The target was a stress-response A/B barrel domain-containing protein from Rhodospirillales, possibly a single domain of it.

Target (residues unprefixed): MAKIAHIVLLGWTAAATDAQQQTCADALAALVGRIPGLVSYSGGPQMSPEPAGSGIDFGFTMIFADAAARDAYLPHPEHQRVIHEAIAPILRTVQVLDYALAD

Starting antibody Fv (heavy chain H:, light chain L:, each numbered sequentially): VH: EVQLQQSGAELVKPGASVKLSCKASGYTFTSHAIHWVKQRPGQGLEWIGLIAPLLDVAYYNEKFKTRATLTVDKSSSTAYMQLSSLTSEDSAVYYCARNRGQNVLDLLDVWGTGTTVTVSS VL: QIVLTQSPALMAASPGEKVTITCSVSSSISTDDLHWYQQKSETSPKPWIYGTSNLVSGVPIRFSGSGSGTSYSLTISSLEAEDAATYYCQQDEDQSPTFGGGTKLEIK

Folding the sequences together gives this model.
Amino acid sequence: MAKIAHIVLLGWTAAATDAQQQTCADALAALVGRIPGLVSYSGGPQMSPEPAGSGIDFGFTMIFADAAARDAYLPHPEHQRVIHEAIAPILRTVQVLDYALAD
Amino acid sequence: EVQLQQSGAELVKPGASVKLSCKASGYTFTSHAIHWVKQRPGQGLEWIGLIAPLLDVAYYNEKFKTRATLTVDKSSSTAYMQLSSLTSEDSAVYYCARNRGQNVLDLLDVWGTGTTVTVSS
Amino acid sequence: QIVLTQSPALMAASPGEKVTITCSVSSSISTDDLHWYQQKSETSPKPWIYGTSNLVSGVPIRFSGSGSGTSYSLTISSLEAEDAATYYCQQDEDQSPTFGGGTKLEIK
Repeated sequence: MAKIAHIVLLGWTAAATDAQQQTCADALAALVGRIPGLVSYSGGPQMSPEPAGSGIDFGFTMIFADAAARDAYLPHPEHQRVIHEAIAPILRTVQVLDYALAD
Repeated sequence: EVQLQQSGAELVKPGASVKLSCKASGYTFTSHAIHWVKQRPGQGLEWIGLIAPLLDVAYYNEKFKTRATLTVDKSSSTAYMQLSSLTSEDSAVYYCARNRGQNVLDLLDVWGTGTTVTVSS
Repeated sequence: QIVLTQSPALMAASPGEKVTITCSVSSSISTDDLHWYQQKSETSPKPWIYGTSNLVSGVPIRFSGSGSGTSYSLTISSLEAEDAATYYCQQDEDQSPTFGGGTKLEIK
């Protein structure tokens, strides 16, 4: 079963505070160990010198043990809590890319 | 071709509720938010709210927040708006409109044909 | 809530004239967050200009948009009969988008 990379790019509203952004980053990182089959997490604020007009302020990569683990994560109560409590209040954009990792 | 097909005209009594539908086709439903907009006869456009199907998150104009409920059915690519406690002020055309791109706040690039709601005394 | 005030509410002009419609915003917004829609009688609104100055595909080049901060405008350099419509500005600076009251443009 191939591992799955789940890559998410987030943009915030102009009113999003540093504290709100940090809370979101911390809440996402804390999902490791709470979500079955979530193997690893890495994420951070935008720091590329290349983005012009991208609107992307934060990005993360989650690696799942397989597609079934990724599928179970999407509706998972802990993930949903992070969405509604930390992400939604400051969200302007979200983009998602999933792909299978080569063994 | 991207289309938003809205449900047919509604005639309702004061105090009732109505649930309007907006069926999307021609694009990946979960990739775009759906906004709802009210237009009274001879009047301007008024934003009611939006729903982001990918995250199943809704945002509302405070004026409508206690009476409007936005939902989606991903399996049928359909967005719904329920409006309760109707008064004559709610007699209007209601549009659904697609948000461009994957932002929840962007140009409304595709509009439905509108559903006329008439609240009769 | 950010309030948009359009001026004039109603105007008439002759073919070939330059027309300018204004949209005043109650607090400063990013130019990326101001859009315009065209609506003709008995039809749904159409996207027309986005991010202040970018024409939606298919919009005639006689249309232009400009502005910053709290003051925005839509200009038609040489009015055509088909431009008769109501024009609405919209802001989406925050999670509570609002529309202007509209400017109805008629042909003399």

Every structure and outcome described here was a model's prediction, not an experimental result.

## Design 1: H:Y59L and L:D92L

In CDR-H2, H:Tyr59 lay against Ala88 and hydrogen-bonded to its backbone. In CDR-L3, L:Asp92 made a salt bridge and a backbone hydrogen bond to Arg92. For this binder, replacing both with leucine was predicted to be binding-neutral.

H:Leu59 only grazed Ala88, L:Leu92 kept just the backbone bond, and H:Val57 lost His84. Either these contacts mattered little or the mutations offset each other. The starting design remained the incumbent.

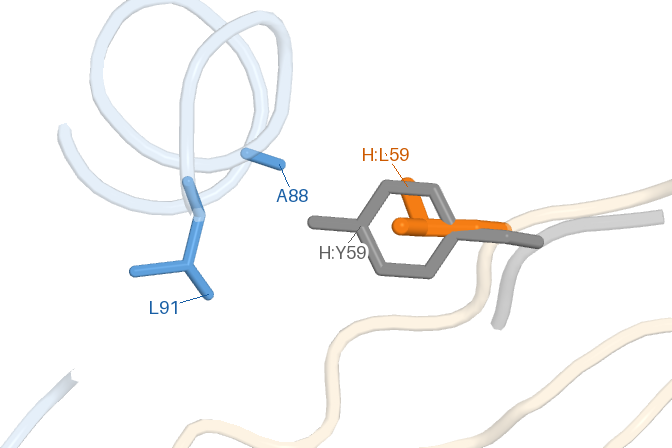
H:Y59L beside Ala88 and Leu91, with the old side chain gray, the new one orange and target residues blue. Here and below, any dashes link polar atoms that lie close in one sampled model; the discussion ignores those that don't recur across predictions.

## Design 2: H:V57T and L:D33S

H:Val57 in CDR-H2 rested on His84 and Ala88, while L:Asp33 in CDR-L1 formed a salt bridge with Arg92. Together, the mutations appeared detrimental to predicted binding.

H:Thr57 traded packing for a hydrogen bond to His84, and L:Ser33 scarcely reached Arg92. Although H:Leu55 gained Leu91, losing either nonpolar contact or charge pairing could have outweighed that gain.

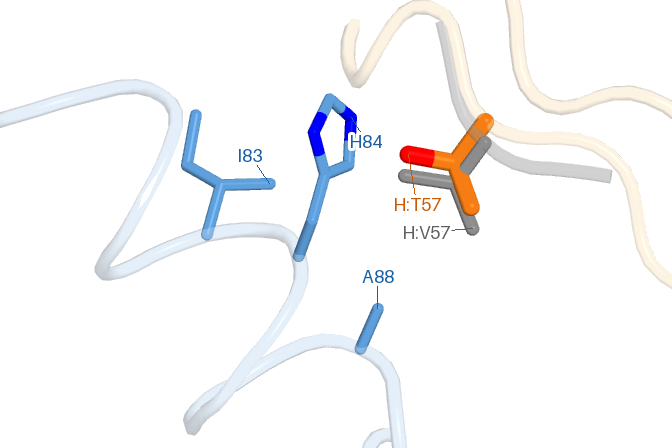
H:V57T with Ile83, His84 and Ala88.

## Design 3: H:N103H

H:Asn103 in CDR-H3 packed against Thr93, on a target strand, and hydrogen-bonded to it. Following H:N103H, the target was expected to be bound worse than by the incumbent.

Histidine kept the packing but lost the bond, probably because its ring could not place a polar atom where the smaller amide had.

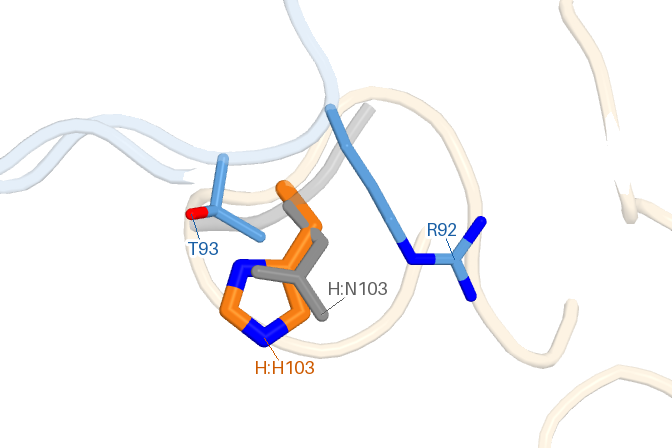
H:N103H with Arg92 and Thr93.

## Design 4: L:D92S

L:Asp92 held Arg92 through a salt bridge and a backbone hydrogen bond. L:D92S was computed to be favorable for binding, and this design became the incumbent.

Serine kept the backbone bond. H:Gln102 gained a hydrogen bond to Gln95 and H:Asn103 settled against Arg92, while H:Val57 left Ala88. The salt bridge therefore seemed dispensable, consistent with Design 1. A small neutral residue may have let CDR-H3 seat better.

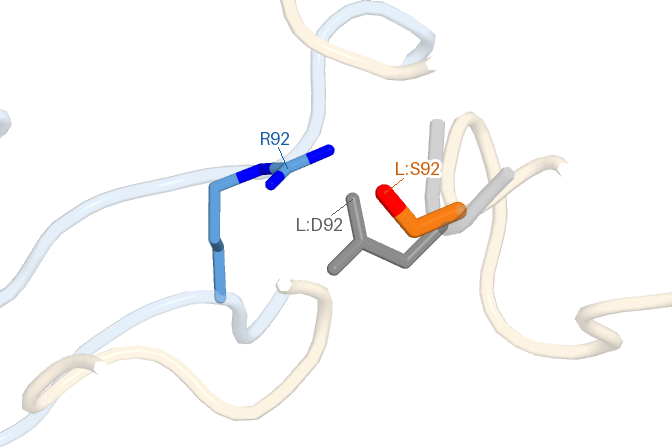
L:D92S beside Arg92.

## Design 5: H:L54Y

H:Leu54 in CDR-H2 covered the strand residues Val94 and Val96. For this binder, H:L54Y was predicted to hinder binding.

Tyrosine retained only Val96, and H:Asn103 lost its packing against Arg92. A branched aliphatic side chain probably fitted the neighboring valines better than a long, flat ring.

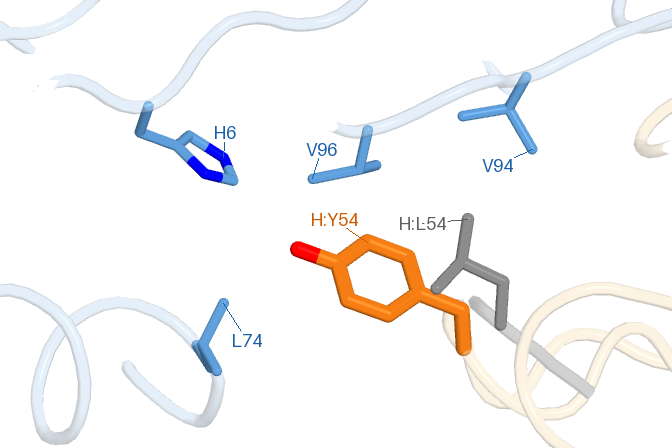
H:L54Y among His6, Leu74, Val94 and Val96.

## Design 6: H:N103T and L:E93I

H:Asn103 now leaned on Arg92 and Thr93, and L:Glu93 in CDR-L3 made a backbone hydrogen bond with Arg92. The paired mutations appeared severely detrimental to modelled binding.

H:Thr103 touched only Thr93, while L:Ile93 lost the bond and merely brushed Ala14 and Arg92. Both changes loosened contact with the arginine, a plausible cause, though their shares could not be separated.

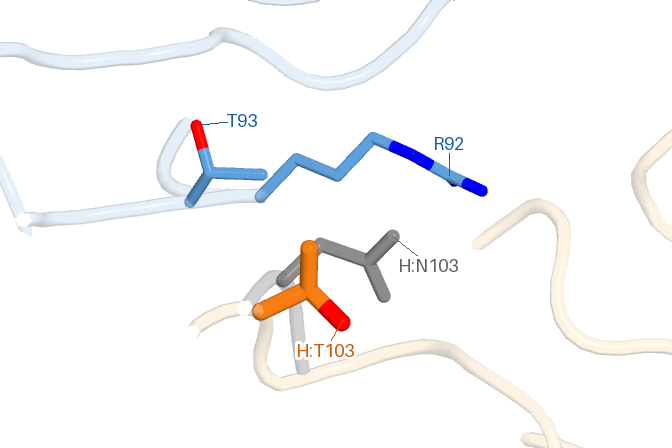
H:N103T with Arg92 and Thr93.

## Design 7: L:E93D

This mutation shortened L:Glu93, a backbone hydrogen-bond partner of Arg92, while preserving its charge. Following L:E93D, the target was predicted to be bound worse than by the incumbent.

Aspartate hardly contacted Arg92. H:Leu54 and H:Leu55 lost Val94, and H:Gln102 lost its bond to Gln95, although H:Val57 regained Ala88 and H:Asn103 bonded to Thr93. Charge alone seemed insufficient, and glutamate may have helped maintain the loop's placement.

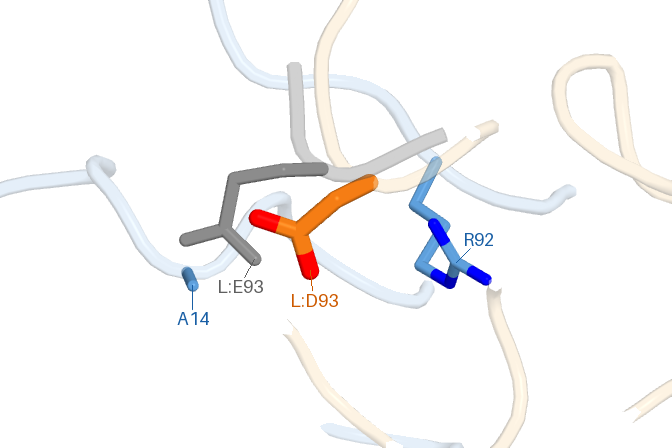
L:E93D with Ala14 and Arg92.

## Design 8: H:Y59N and L:Q95Y

H:Tyr59 packed against Ala88 and bonded to its backbone. L:Gln95 in CDR-L3 touched Thr13 and hydrogen-bonded to the backbone of the loop residues Ala88 and Leu91. The combination was computed to be strongly unfavorable for binding.

The complex could not be modelled reliably, so the new contacts were unknown. A glutamine amide suits exposed backbone in ways tyrosine cannot easily copy, but H:Y59N could also have been responsible.

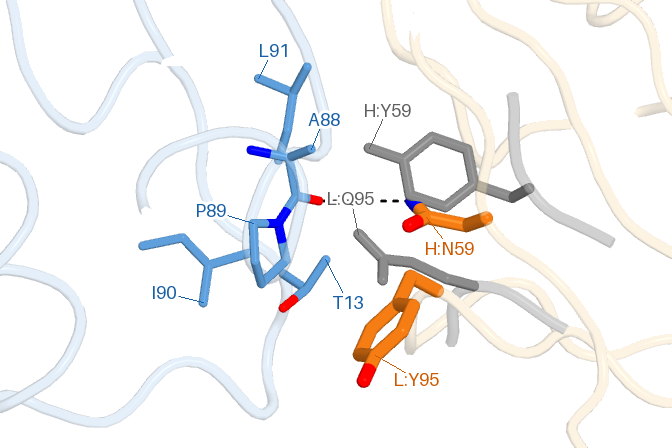
L:Q95Y and H:Y59N with Thr13, Ala88, Pro89, Ile90 and Leu91.

## Design 9: H:R100K

H:Arg100 in CDR-H3 had no persistent contact with the target. For this binder, H:R100K was predicted to be binding-neutral, leaving the incumbent in place.

Lysine made no lasting contact either. Exchanging positive side chains away from the target presumably disturbed little.

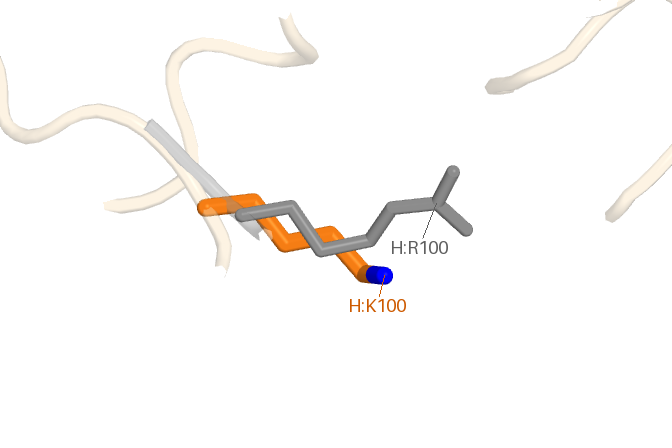
H:R100K, with no target residue near enough to draw.

## Design 10: H:Q102H and H:L105V

In CDR-H3, H:Gln102 packed against and hydrogen-bonded to Gln95, while H:Leu105 lay on Arg92 and made a backbone hydrogen bond to it. The pair appeared beneficial to predicted binding, and both mutations entered the incumbent.

H:His102 preserved the Gln95 contacts and added a backbone hydrogen bond to Thr93, whereas H:Val105 disengaged. H:Asn103 exchanged its packing for a bond to Thr93, H:Asp56 gained a backbone bond to His84, H:Val57 recovered Ala88, and L:Ser92 lost its bond to Arg92. Better hydrogen bonding along the strand could explain the gain, but neither mutation was tested alone.

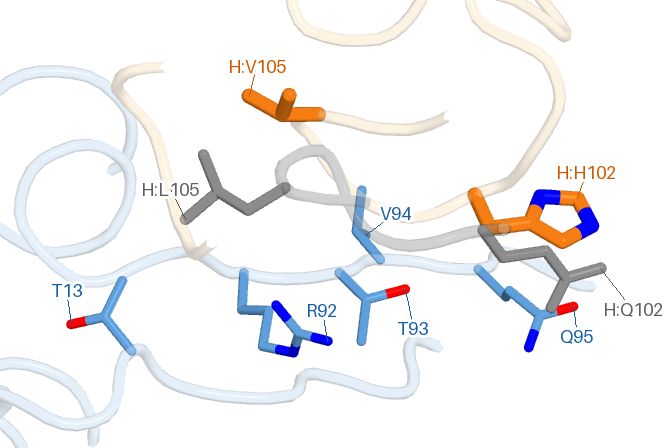
H:Q102H and H:L105V with Thr13, Arg92, Thr93, Val94 and Gln95.

## Design 11: H:I34M and H:A52L

Neither H:Ile34 in CDR-H1 nor H:Ala52 in CDR-H2 touched the target consistently. Following these mutations, the target was expected to be bound better than by the incumbent, and both were carried forward.

H:Met34 stayed out of contact and H:Leu52 just reached Leu91. H:Leu54 gained packing on Val96, while H:Asp56 lost its bond to His84 and L:Asp94 left Thr13. The direct contacts explained little, and the benefit may have come from supporting the loops internally.

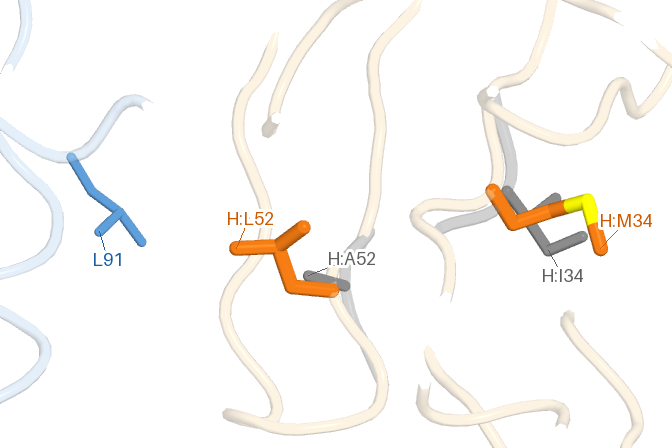
H:A52L and H:I34M, with Leu91.

## Design 12: H:A33N and H:L52V

H:Ala33 in CDR-H1 made no stable target contact, and H:Leu52 skimmed Leu91. The combination was computed to be neutral for binding and was not kept.

Neither new residue engaged the target, and H:Asp56 recovered its backbone bond to His84. The light touch on Leu91 seemed inessential.

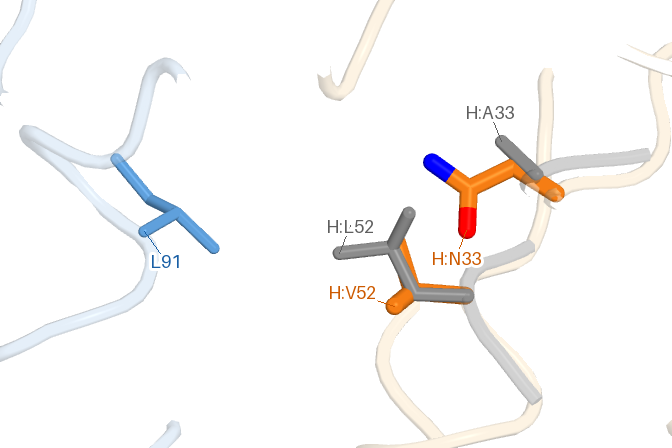
H:L52V and H:A33N, with Leu91.

## Design 13: H:D56T

H:Asp56 in CDR-H2 had only marginal contact with His84, on a target helix. For this binder, H:D56T was predicted to be binding-neutral, and the incumbent stood.

Threonine grazed Gln80 and His84. This peripheral position apparently had little need of a negative charge.

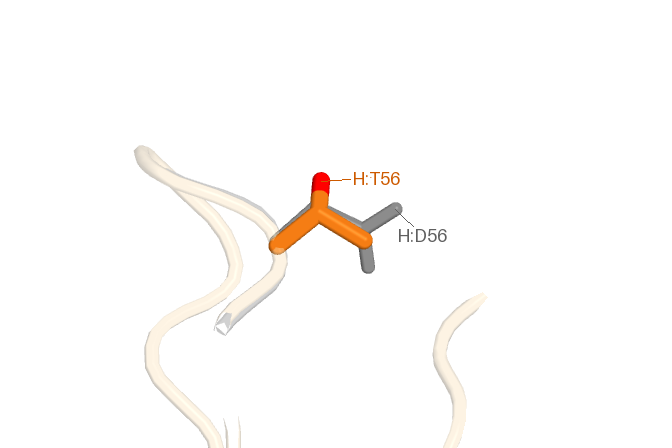
H:D56T, with no target residue close enough to show.

## Design 14: H:L54Y and H:V57K

H:Leu54 sat against Val94 and Val96, and H:Val57 against His84. Together, the mutations appeared highly detrimental to computed binding.

No dependable arrangement of the complex emerged. Tyrosine had already fared poorly in Design 5, and a long, charged lysine in place of a compact valine may have compounded the mismatch.

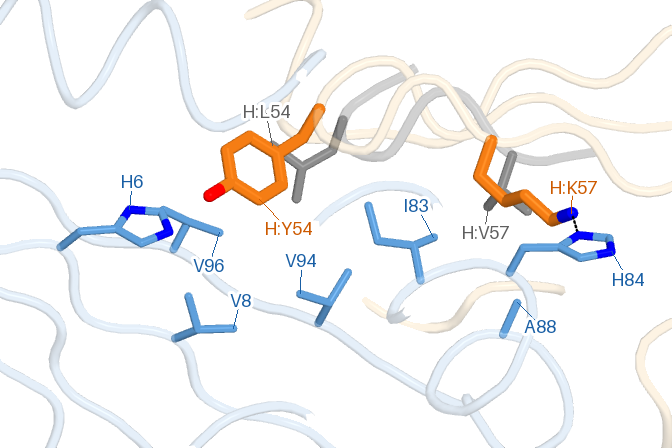
H:L54Y and H:V57K with His6, Val8, Ile83, His84, Ala88, Val94 and Val96.

## Design 15: H:L55I

H:Leu55 in CDR-H2 packed against the helix residue Ile83. Following H:L55I, the target was expected to be bound about as well as by the incumbent, which was retained.

Isoleucine preserved the contact, suggesting that either branched hydrophobic side chain of this size would serve.

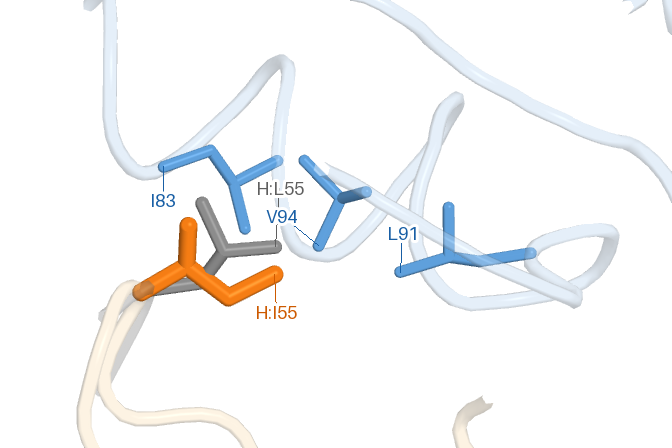
H:L55I with Ile83, Leu91 and Val94.

## Design 16: H:L52G and H:L55M

H:Leu52 lightly touched Leu91, and H:Leu55 rested on Ile83. The pair was predicted to be very unfavorable for binding.

The binder's placement became too uncertain to assign contacts. Glycine may have loosened CDR-H2, or flexible methionine may have fitted Ile83 poorly.

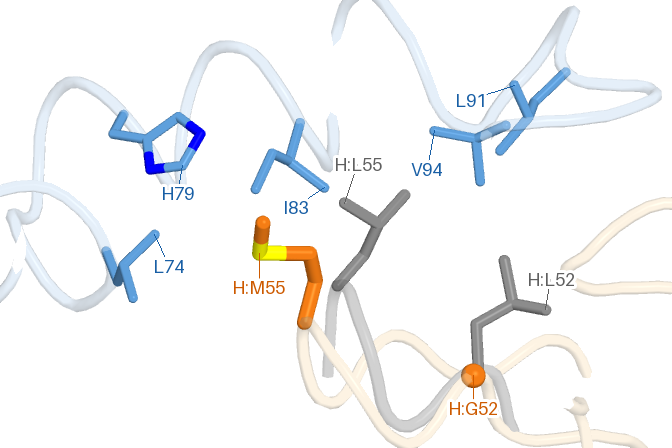
H:L55M and H:L52G laid onto the incumbent's pose, with Leu74, His79, Ile83, Leu91 and Val94.

## The resulting binder

Design 11 was the best overall, carrying H:I34M, H:A52L, H:Q102H, H:L105V and L:D92S. Its interface was modelled with confidence, and its predicted binding was far better than that of the starting design.

Final sequence: VH: EVQLQQSGAELVKPGASVKLSCKASGYTFTSHAMHWVKQRPGQGLEWIGLILPLLDVAYYNEKFKTRATLTVDKSSSTAYMQLSSLTSEDSAVYYCARNRGHNVVDLLDVWGTGTTVTVSS VL: QIVLTQSPALMAASPGEKVTITCSVSSSISTDDLHWYQQKSETSPKPWIYGTSNLVSGVPIRFSGSGSGTSYSLTISSLEAEDAATYYCQQSEDQSPTFGGGTKLEIK

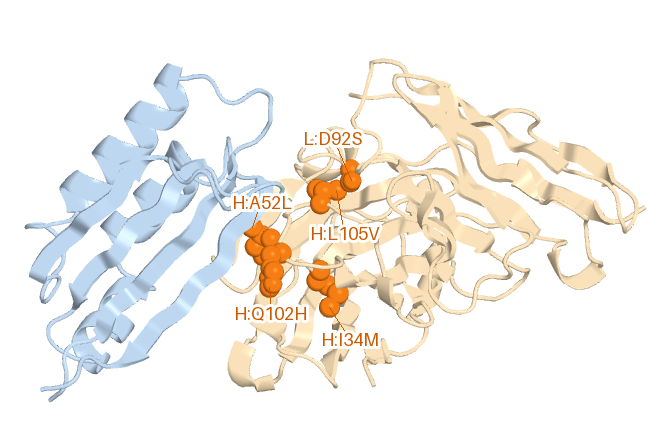
The final complex, with the target pale blue, the binder pale orange and mutated side chains as orange spheres.

## What the target wanted

The predictions favored branched aliphatic side chains in CDR-H2: H:Leu54 on Val94 and Val96, leucine or isoleucine at H:55 on Ile83, and H:Val57 on His84. Along the target strand, they favored hydrogen bonding from CDR-H3, with H:His102 engaging Thr93 and Gln95, and H:Asn103 engaging Arg92 and Thr93. H:Val104, never varied, packed against Leu91 and Arg92 and paired with the latter's backbone. H:Tyr59 and L:Gln95 supplied polar groups to the target backbone at Ala88, with L:Gln95 also reaching Leu91.

Serine was preferred to aspartate at L:92 despite the lost salt bridge, and glutamate was best retained at L:93. The clearest changes to avoid were tyrosine at H:54, histidine at H:103 and aspartate at L:93. Glycine at H:52, methionine at H:55, polar or charged residues at H:57, and replacement of L:Asp33 or L:Gln95 also warranted caution, although their predicted losses came only from paired mutations.